# Design review: a minibinder against the ascorbate-specific PTS system EIIB component

The starting design is a helical minibinder of 93 residues. It rests mainly through its first helix on the target, the ascorbate-specific PTS system EIIB component, with support from its second and fifth helices.

Starting design: SNSEKFSDKKIEAVMLMVLEWLKDDGDEDVIKRFKNSKLSLSEKRKIAEDFIRKKLKEKGRDDLLKKFDEIAKAKSNEEFAKRLMDLMLDYLQ

Target: MARKQPIRVVAACGLGTGTALYLKMTVEEILKKAGIPAVVETADASLAPTITADIIVTGPDLAEMFRQRARAREIVAVTNYGNRAEIQEKLLAAVQRLEG

Here is the predicted structure of the unmutated complex.
Amino acid sequence: MARKQPIRVVAACGLGTGTALYLKMTVEEILKKAGIPAVVETADASLAPTITADIIVTGPDLAEMFRQRARAREIVAVTNYGNRAEIQEKLLAAVQRLEG
Amino acid sequence: SNSEKFSDKKIEAVMLMVLEWLKDDGDEDVIKRFKNSKLSLSEKRKIAEDFIRKKLKEKGRDDLLKKFDEIAKAKSNEEFAKRLMDLMLDYLQ
Repeated sequence: MARKQPIRVVAACGLGTGTALYLKMTVEEILKKAGIPAVVETADASLAPTITADIIVTGPDLAEMFRQRARAREIVAVTNYGNRAEIQEKLLAAVQRLEG
Repeated sequence: SNSEKFSDKKIEAVMLMVLEWLKDDGDEDVIKRFKNSKLSLSEKRKIAEDFIRKKLKEKGRDDLLKKFDEIAKAKSNEEFAKRLMDLMLDYLQ
């Protein structure tokens, strides 16, 4: 990565705090393994108009709302929050689009 | 691979995620009990084990309850959480 500043990622869901925390930690692990500097935070979906991020990682039910209301460059919609392989594939593709 | 070390926060997050997936309306008291910041991780594990067994029995999933009983034998909270995550992925997919 030629980027010298961390990317800002927000993990957001409406299911509960355990799911949000798991998603945040999973995103952190993926980006760290890939050598991509990032700051990852969780956010409540109800605060969508206040969210500014490079990437929002969320579920399919909230992705359209975030596309309409949030200030993010990329929205990553993950069908299954527990599926690390899906999260990794979509997240790294989004990072590539930010750099390209 | 599950060889990566899980922090206590990640172990707790896995347990909470499974509770949230299994609960019905009216089960909110268990979530409140689980989130008590004064509980040790092992105390939270006990709450989670009891609730998971209850819900799997209520849902008629003796096949999963049998698998969960083996998972509950885990000596460490980290092993418990890793195997619990695997059970959840199989069940919820």

On helix 1, binder K10 forms a salt bridge with target E29 and lies against Y22 and M25. Binder V14, M17 and M85 also gather around target Y22. Farther along, binder L16 meets target G18, while binder E20 hydrogen-bonds to the backbone of target T17 and G18. Near the binder's C-terminus, L89 rests on target G82.

All structures and outcomes here come from computational prediction, and nothing has been measured in a lab.

## 1. K10V

Replacing binder K10 with valine gives a predicted loss. Lysine offers both a charge for target E29 and a long hydrocarbon stem for Y22 and M25. Valine has neither the charge nor the reach, which may be why the binder cannot be placed reliably.

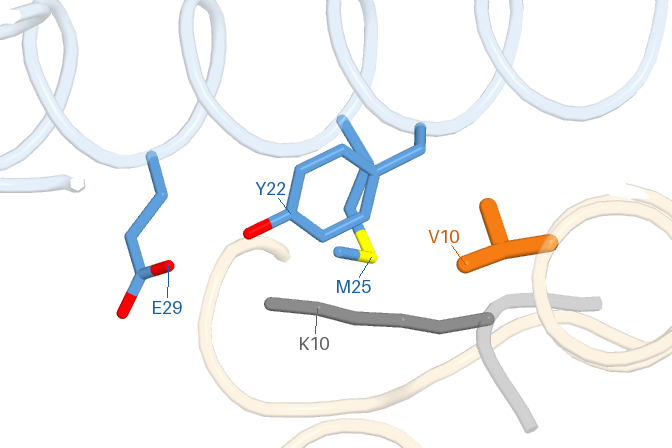
K10V beside target Y22, M25 and E29, with the old side chain gray, the new one orange and target residues blue. Dashes in these pictures mark polar contacts in a single prediction; only those that persist from model to model count as bonds in the text.

## 2. K10H

Histidine at binder position 10 is predicted to weaken binding. No dependable complex emerges. Shorter than lysine and mostly uncharged at neutral pH, histidine is probably a poor partner for target E29.

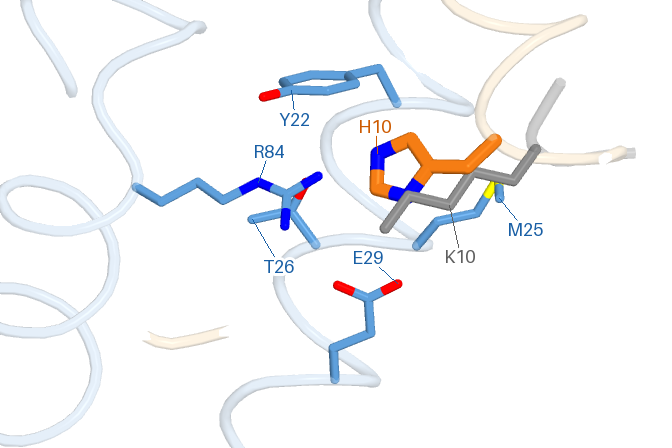
K10H with target Y22, M25, T26, E29 and R84.

## 3. A13R

The binder substitution A13R is a predicted loss. Alanine only grazes target G18, L21 and Y22, and with arginine the binding geometry becomes uncertain. The space between the helices may be too narrow for a large, charged group.

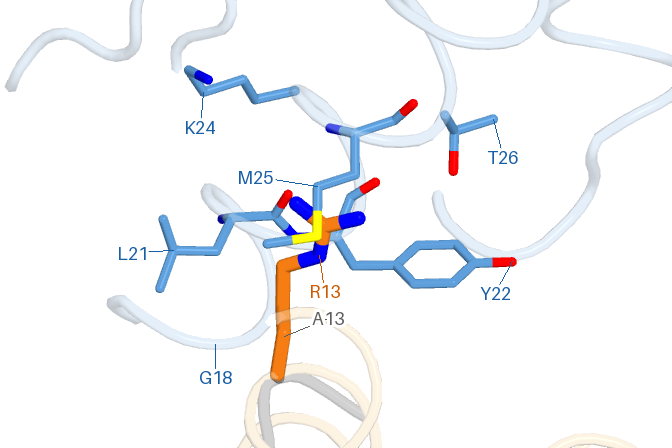
A13R overlaid on the parent's pose, near target G18, L21, Y22, K24, M25 and T26.

## 4. K10E

Reversing the binder's charge with K10E is predicted to weaken binding. The variant has no trustworthy placement. An acid now replaces the salt-bridge partner of target E29, so repulsion is a plausible cause.

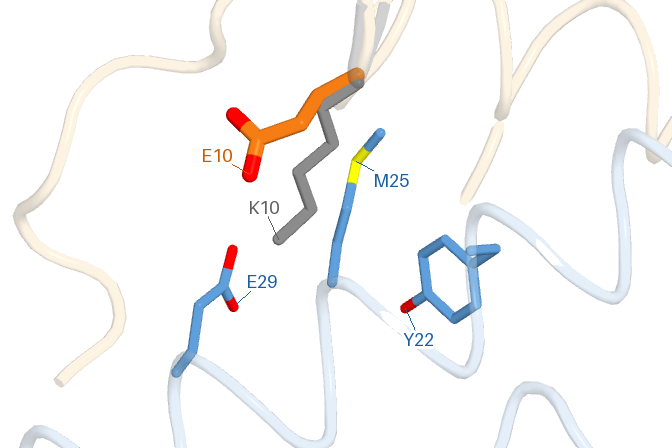
K10E overlaid on the parent's pose, with target Y22, M25 and E29.

## 5. L16S

A predicted loss follows when binder L16 becomes serine. Leucine covers target G18, whose lack of a side chain lets a neighbour approach the backbone closely. Small, polar serine presumably leaves that surface bare, though the modelled complex is too uncertain to show it.

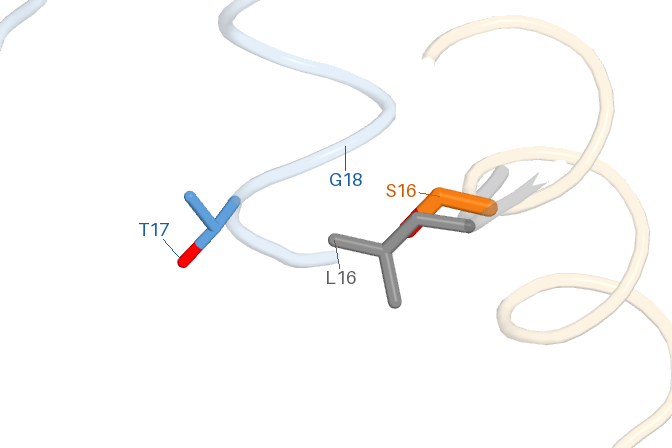
L16S next to target T17 and G18.

## 6. K10R

With arginine at binder position 10, predicted binding is about unchanged. Arginine keeps the salt bridge to target E29 and the packing on M25. It gives up Y22, hydrogen-bonds to T26 and comes near the like charge of target R84. Elsewhere, binder K9, A13 and E20 gain packing on target M25, L21 and G18, respectively.

A long, positive side chain appears to be the useful feature that both residues share. The parent sequence keeps lysine.

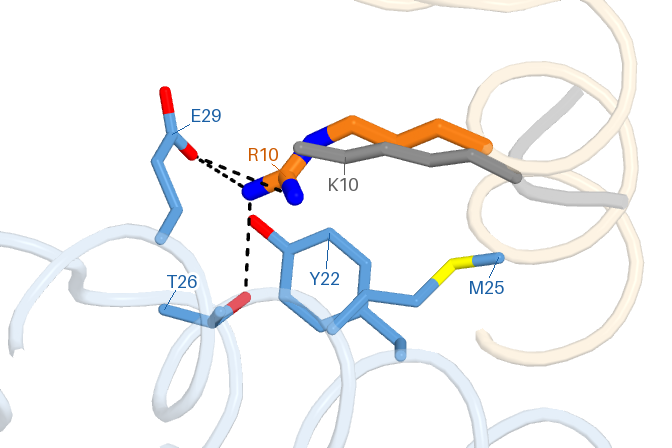
K10R among target Y22, M25, T26 and E29.

## 7. A13G

Trimming binder A13 to glycine brings a predicted loss. The methyl group near target G18, L21 and Y22 disappears, and the binder's position is no longer well defined. Even that light contact may matter, or glycine's flexibility may loosen helix 1.

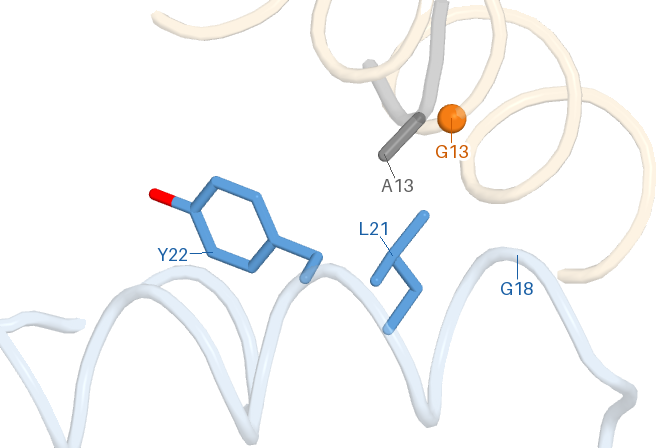
A13G facing target G18, L21 and Y22.

## 8. K10Q

Glutamine in place of binder K10 is predicted to weaken binding. It has much of lysine's length and can hydrogen-bond, yet yields no convincing arrangement. This suggests that polarity alone cannot replace a positive charge opposite target E29.

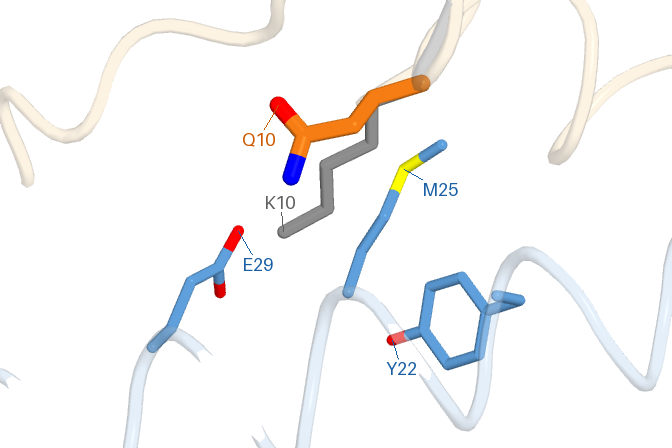
K10Q superimposed on the parent's pose, beside target Y22, M25 and E29.

## 9. A13K

Lysine at binder position 13 produces a predicted loss. As with arginine, the docking is unreliable. A long, charged chain probably fits badly against the largely nonpolar patch of target G18, L21 and Y22.

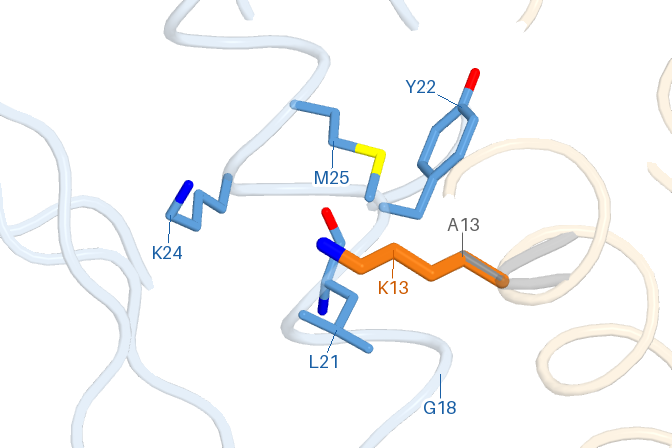
A13K superimposed on the parent's pose, with target G18, L21, Y22, K24 and M25.

## 10. V14F

Changing binder V14 to phenylalanine is predicted to weaken binding. Valine already sits against target Y22, whereas the variant finds no clear fit. A second aromatic ring may crowd a site shared with binder M17 and M85.

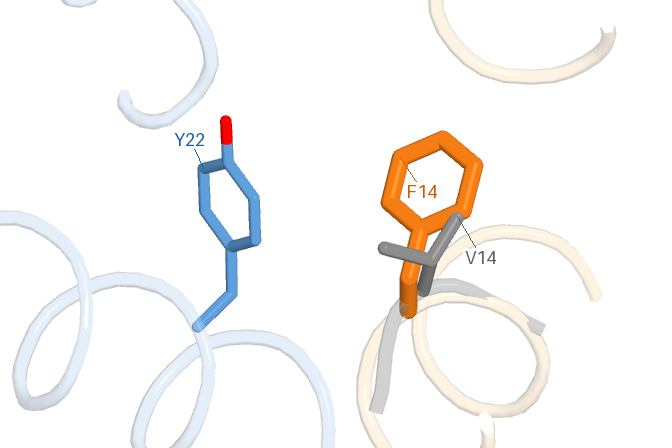
V14F overlaid on the parent's pose, beside target Y22.

## 11. L89E

L89E, on the binder's fifth helix, is a predicted gain. Leucine packs against target G82, while glutamate only brushes N80, G82 and N83. On helix 1, binder A13 gains packing on target L21, and binder E20 settles against target G18 and hydrogen-bonds to T19.

A polar residue may suit this asparagine-containing loop, although glutamate's own sparse contacts do not explain the result. L89E enters the parent sequence.

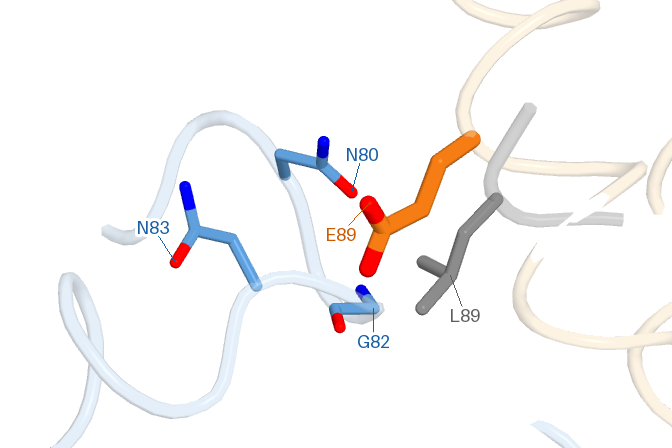
L89E near target N80, G82 and N83.

## 12. E89Q

Converting binder E89 to glutamine is predicted to strengthen binding. Where glutamate hardly engages the loop, glutamine packs against target N80 and hydrogen-bonds to the backbone of Y81. An amide can donate a hydrogen bond as well as accept one, which may make it the better match.

Binder K10 and W21 also gain hydrogen bonds to target T26 and T19, respectively. Binder E20 gains one to target T17 but loses its bonds to T19 and its packing on G18. Q89 is carried forward.

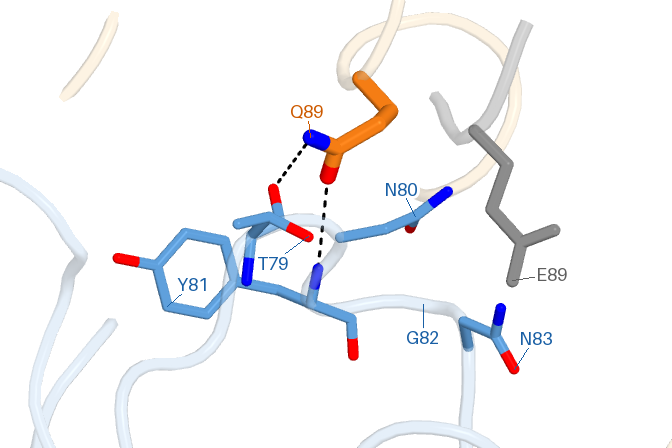
E89Q alongside target T79, N80, Y81, G82 and N83.

## 13. W21I

Exchanging binder W21 for isoleucine gives a large predicted gain. Tryptophan lies against target L15 and Y81 and hydrogen-bonds to T19, whereas isoleucine merely skims L15 and Y81. Its neighbours take up the surface: binder M17 now packs on target Y81, and binder E20 on target L15 and G18. The hydrogen bonds from binder K10 to target T26 and from binder E20 to the target T17 side chain disappear, as does the packing of binder Q89 on target N80.

The bulky indole may keep neighbouring residues from seating well, so a residue's own contacts can be a poor guide to its value. The parent sequence now carries I21 and Q89.

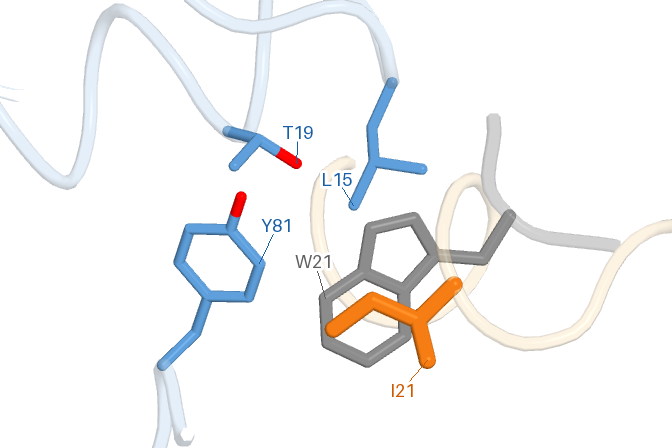
W21I with target L15, T19 and Y81.

## 14. E20N

Asparagine at binder position 20 causes a large predicted loss. In the parent, E20 packs on target L15, G16 and G18, and hydrogen-bonds to the backbone of T17, G18 and T19 and to the T19 side chain. This is the start of a target helix, where exposed backbone NH groups typically welcome a negative charge. Asparagine is shorter and neutral, which probably explains why no reliable complex is obtained.

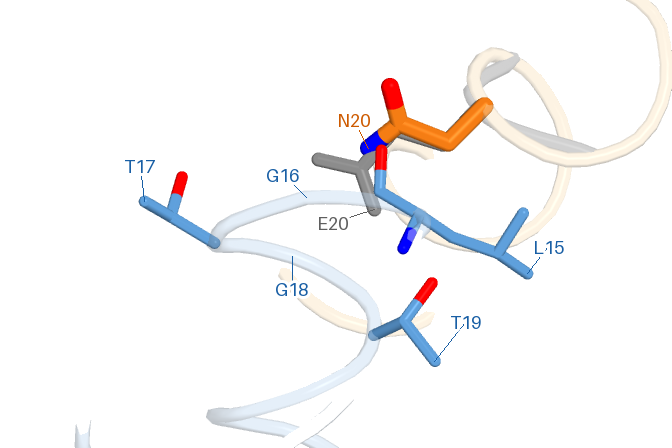
E20N overlaid on the parent's pose, with target L15 through T19.

## 15. E20Y

The binder substitution E20Y is predicted to weaken binding greatly. The binder's placement becomes doubtful. Tyrosine's hydroxyl is unlikely to reproduce a carboxylate's bonds to target T17, G18 and T19, and its ring may not fit there.

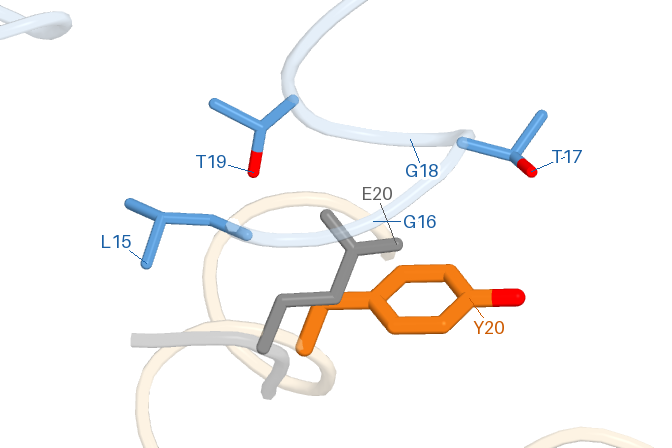
E20Y beside target L15 through T19.

## 16. A13L

Leucine at binder position 13 registers a predicted loss. In the current parent, alanine packs on target L21 and Y22. Leucine keeps L21 and reaches M25, but gives up Y22. Together with the glycine, lysine and arginine steps, this suggests a close fit sized for a methyl group. A13 stays.

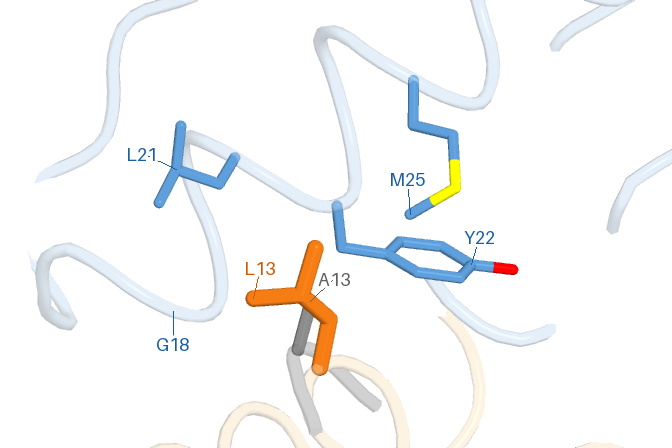
A13L among target G18, L21, Y22 and M25.

## 17. E20D

Shortening binder E20 to aspartate leads to a large predicted loss. Aspartate still packs on target L15 and G16 and bonds to the backbone of G18 and T19. However, it misses the T17 backbone, the T19 side chain and the packing on G18. Binder K23 gains a hydrogen bond to the target L15 backbone, while binder A13 loses its packing on target Y22.

Since the charge is preserved, glutamate's extra methylene seems necessary to reach the whole site.

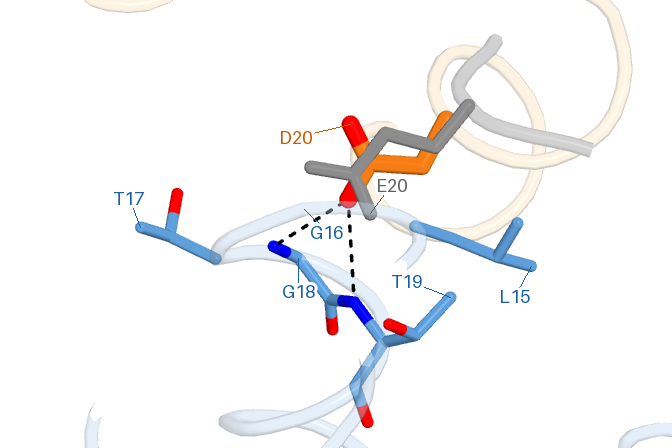
E20D facing target L15 through T19.

## 18. E20K

Lysine in place of binder E20 is predicted to weaken binding sharply. No credible arrangement results. Its ammonium group cannot accept hydrogen bonds from the backbone of target T17, G18 and T19, and a positive charge is probably unwelcome at the start of that helix. E20 stays.

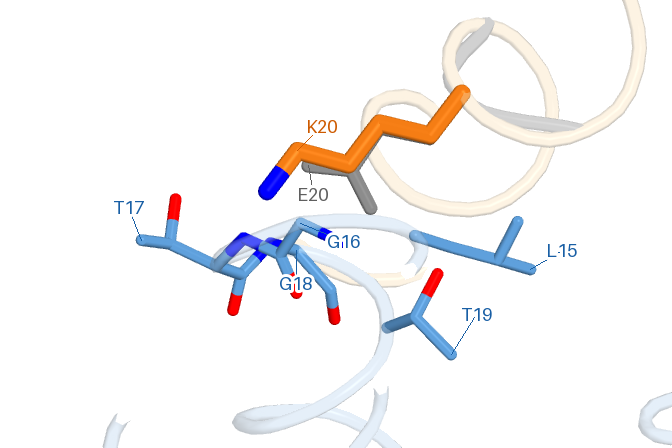
E20K superimposed on the parent's pose, with target L15 through T19.

## The best design and what the target favors

The best design comes from step 13. It differs from the start by W21I and L89Q, shows a large predicted gain over it, and has a confidently modelled interface.

Final design: SNSEKFSDKKIEAVMLMVLEILKDDGDEDVIKRFKNSKLSLSEKRKIAEDFIRKKLKEKGRDDLLKKFDEIAKAKSNEEFAKRLMDLMQDYLQ

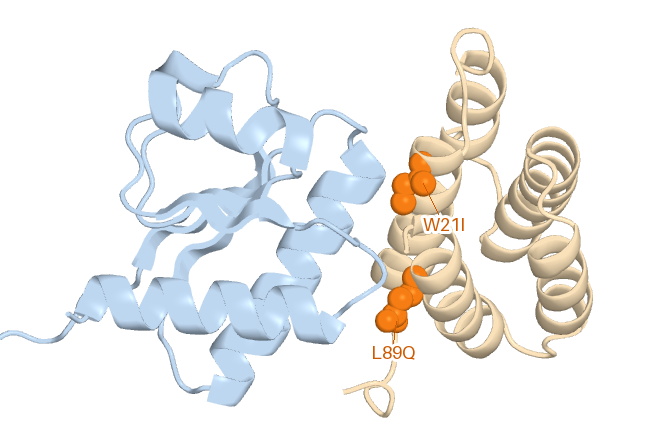
The whole final complex, with the target pale blue, the binder pale orange and the changed side chains, I21 and Q89, as orange spheres.

The predictions favor an interface carried by binder helix 1. Its most sensitive tested position is 20, where glutamate appears to supply both the charge and the reach for the backbone of target T17, G18 and T19. Binder position 10 favors a long, positive side chain, lysine or arginine, opposite target E29.

Between these polar anchors, the predictions favor closely fitted nonpolar residues: binder A13 against target L21 and Y22, binder V14 against target Y22, and binder L16 over target G18. Binder M17 and M85 also pack on target Y22, though neither is varied here. At binder position 21, isoleucine is preferred to tryptophan. At 89, glutamine is preferred to glutamate and leucine. In the final model it packs on target G82 and N83 and hydrogen-bonds through its backbone to target N80.

On the binder, the predictions argue against shortening, neutralizing or reversing the charge of E20, removing the positive charge at 10, departing from alanine at 13, placing a small polar residue at 16, and putting bulky aromatic rings at 14 or 21.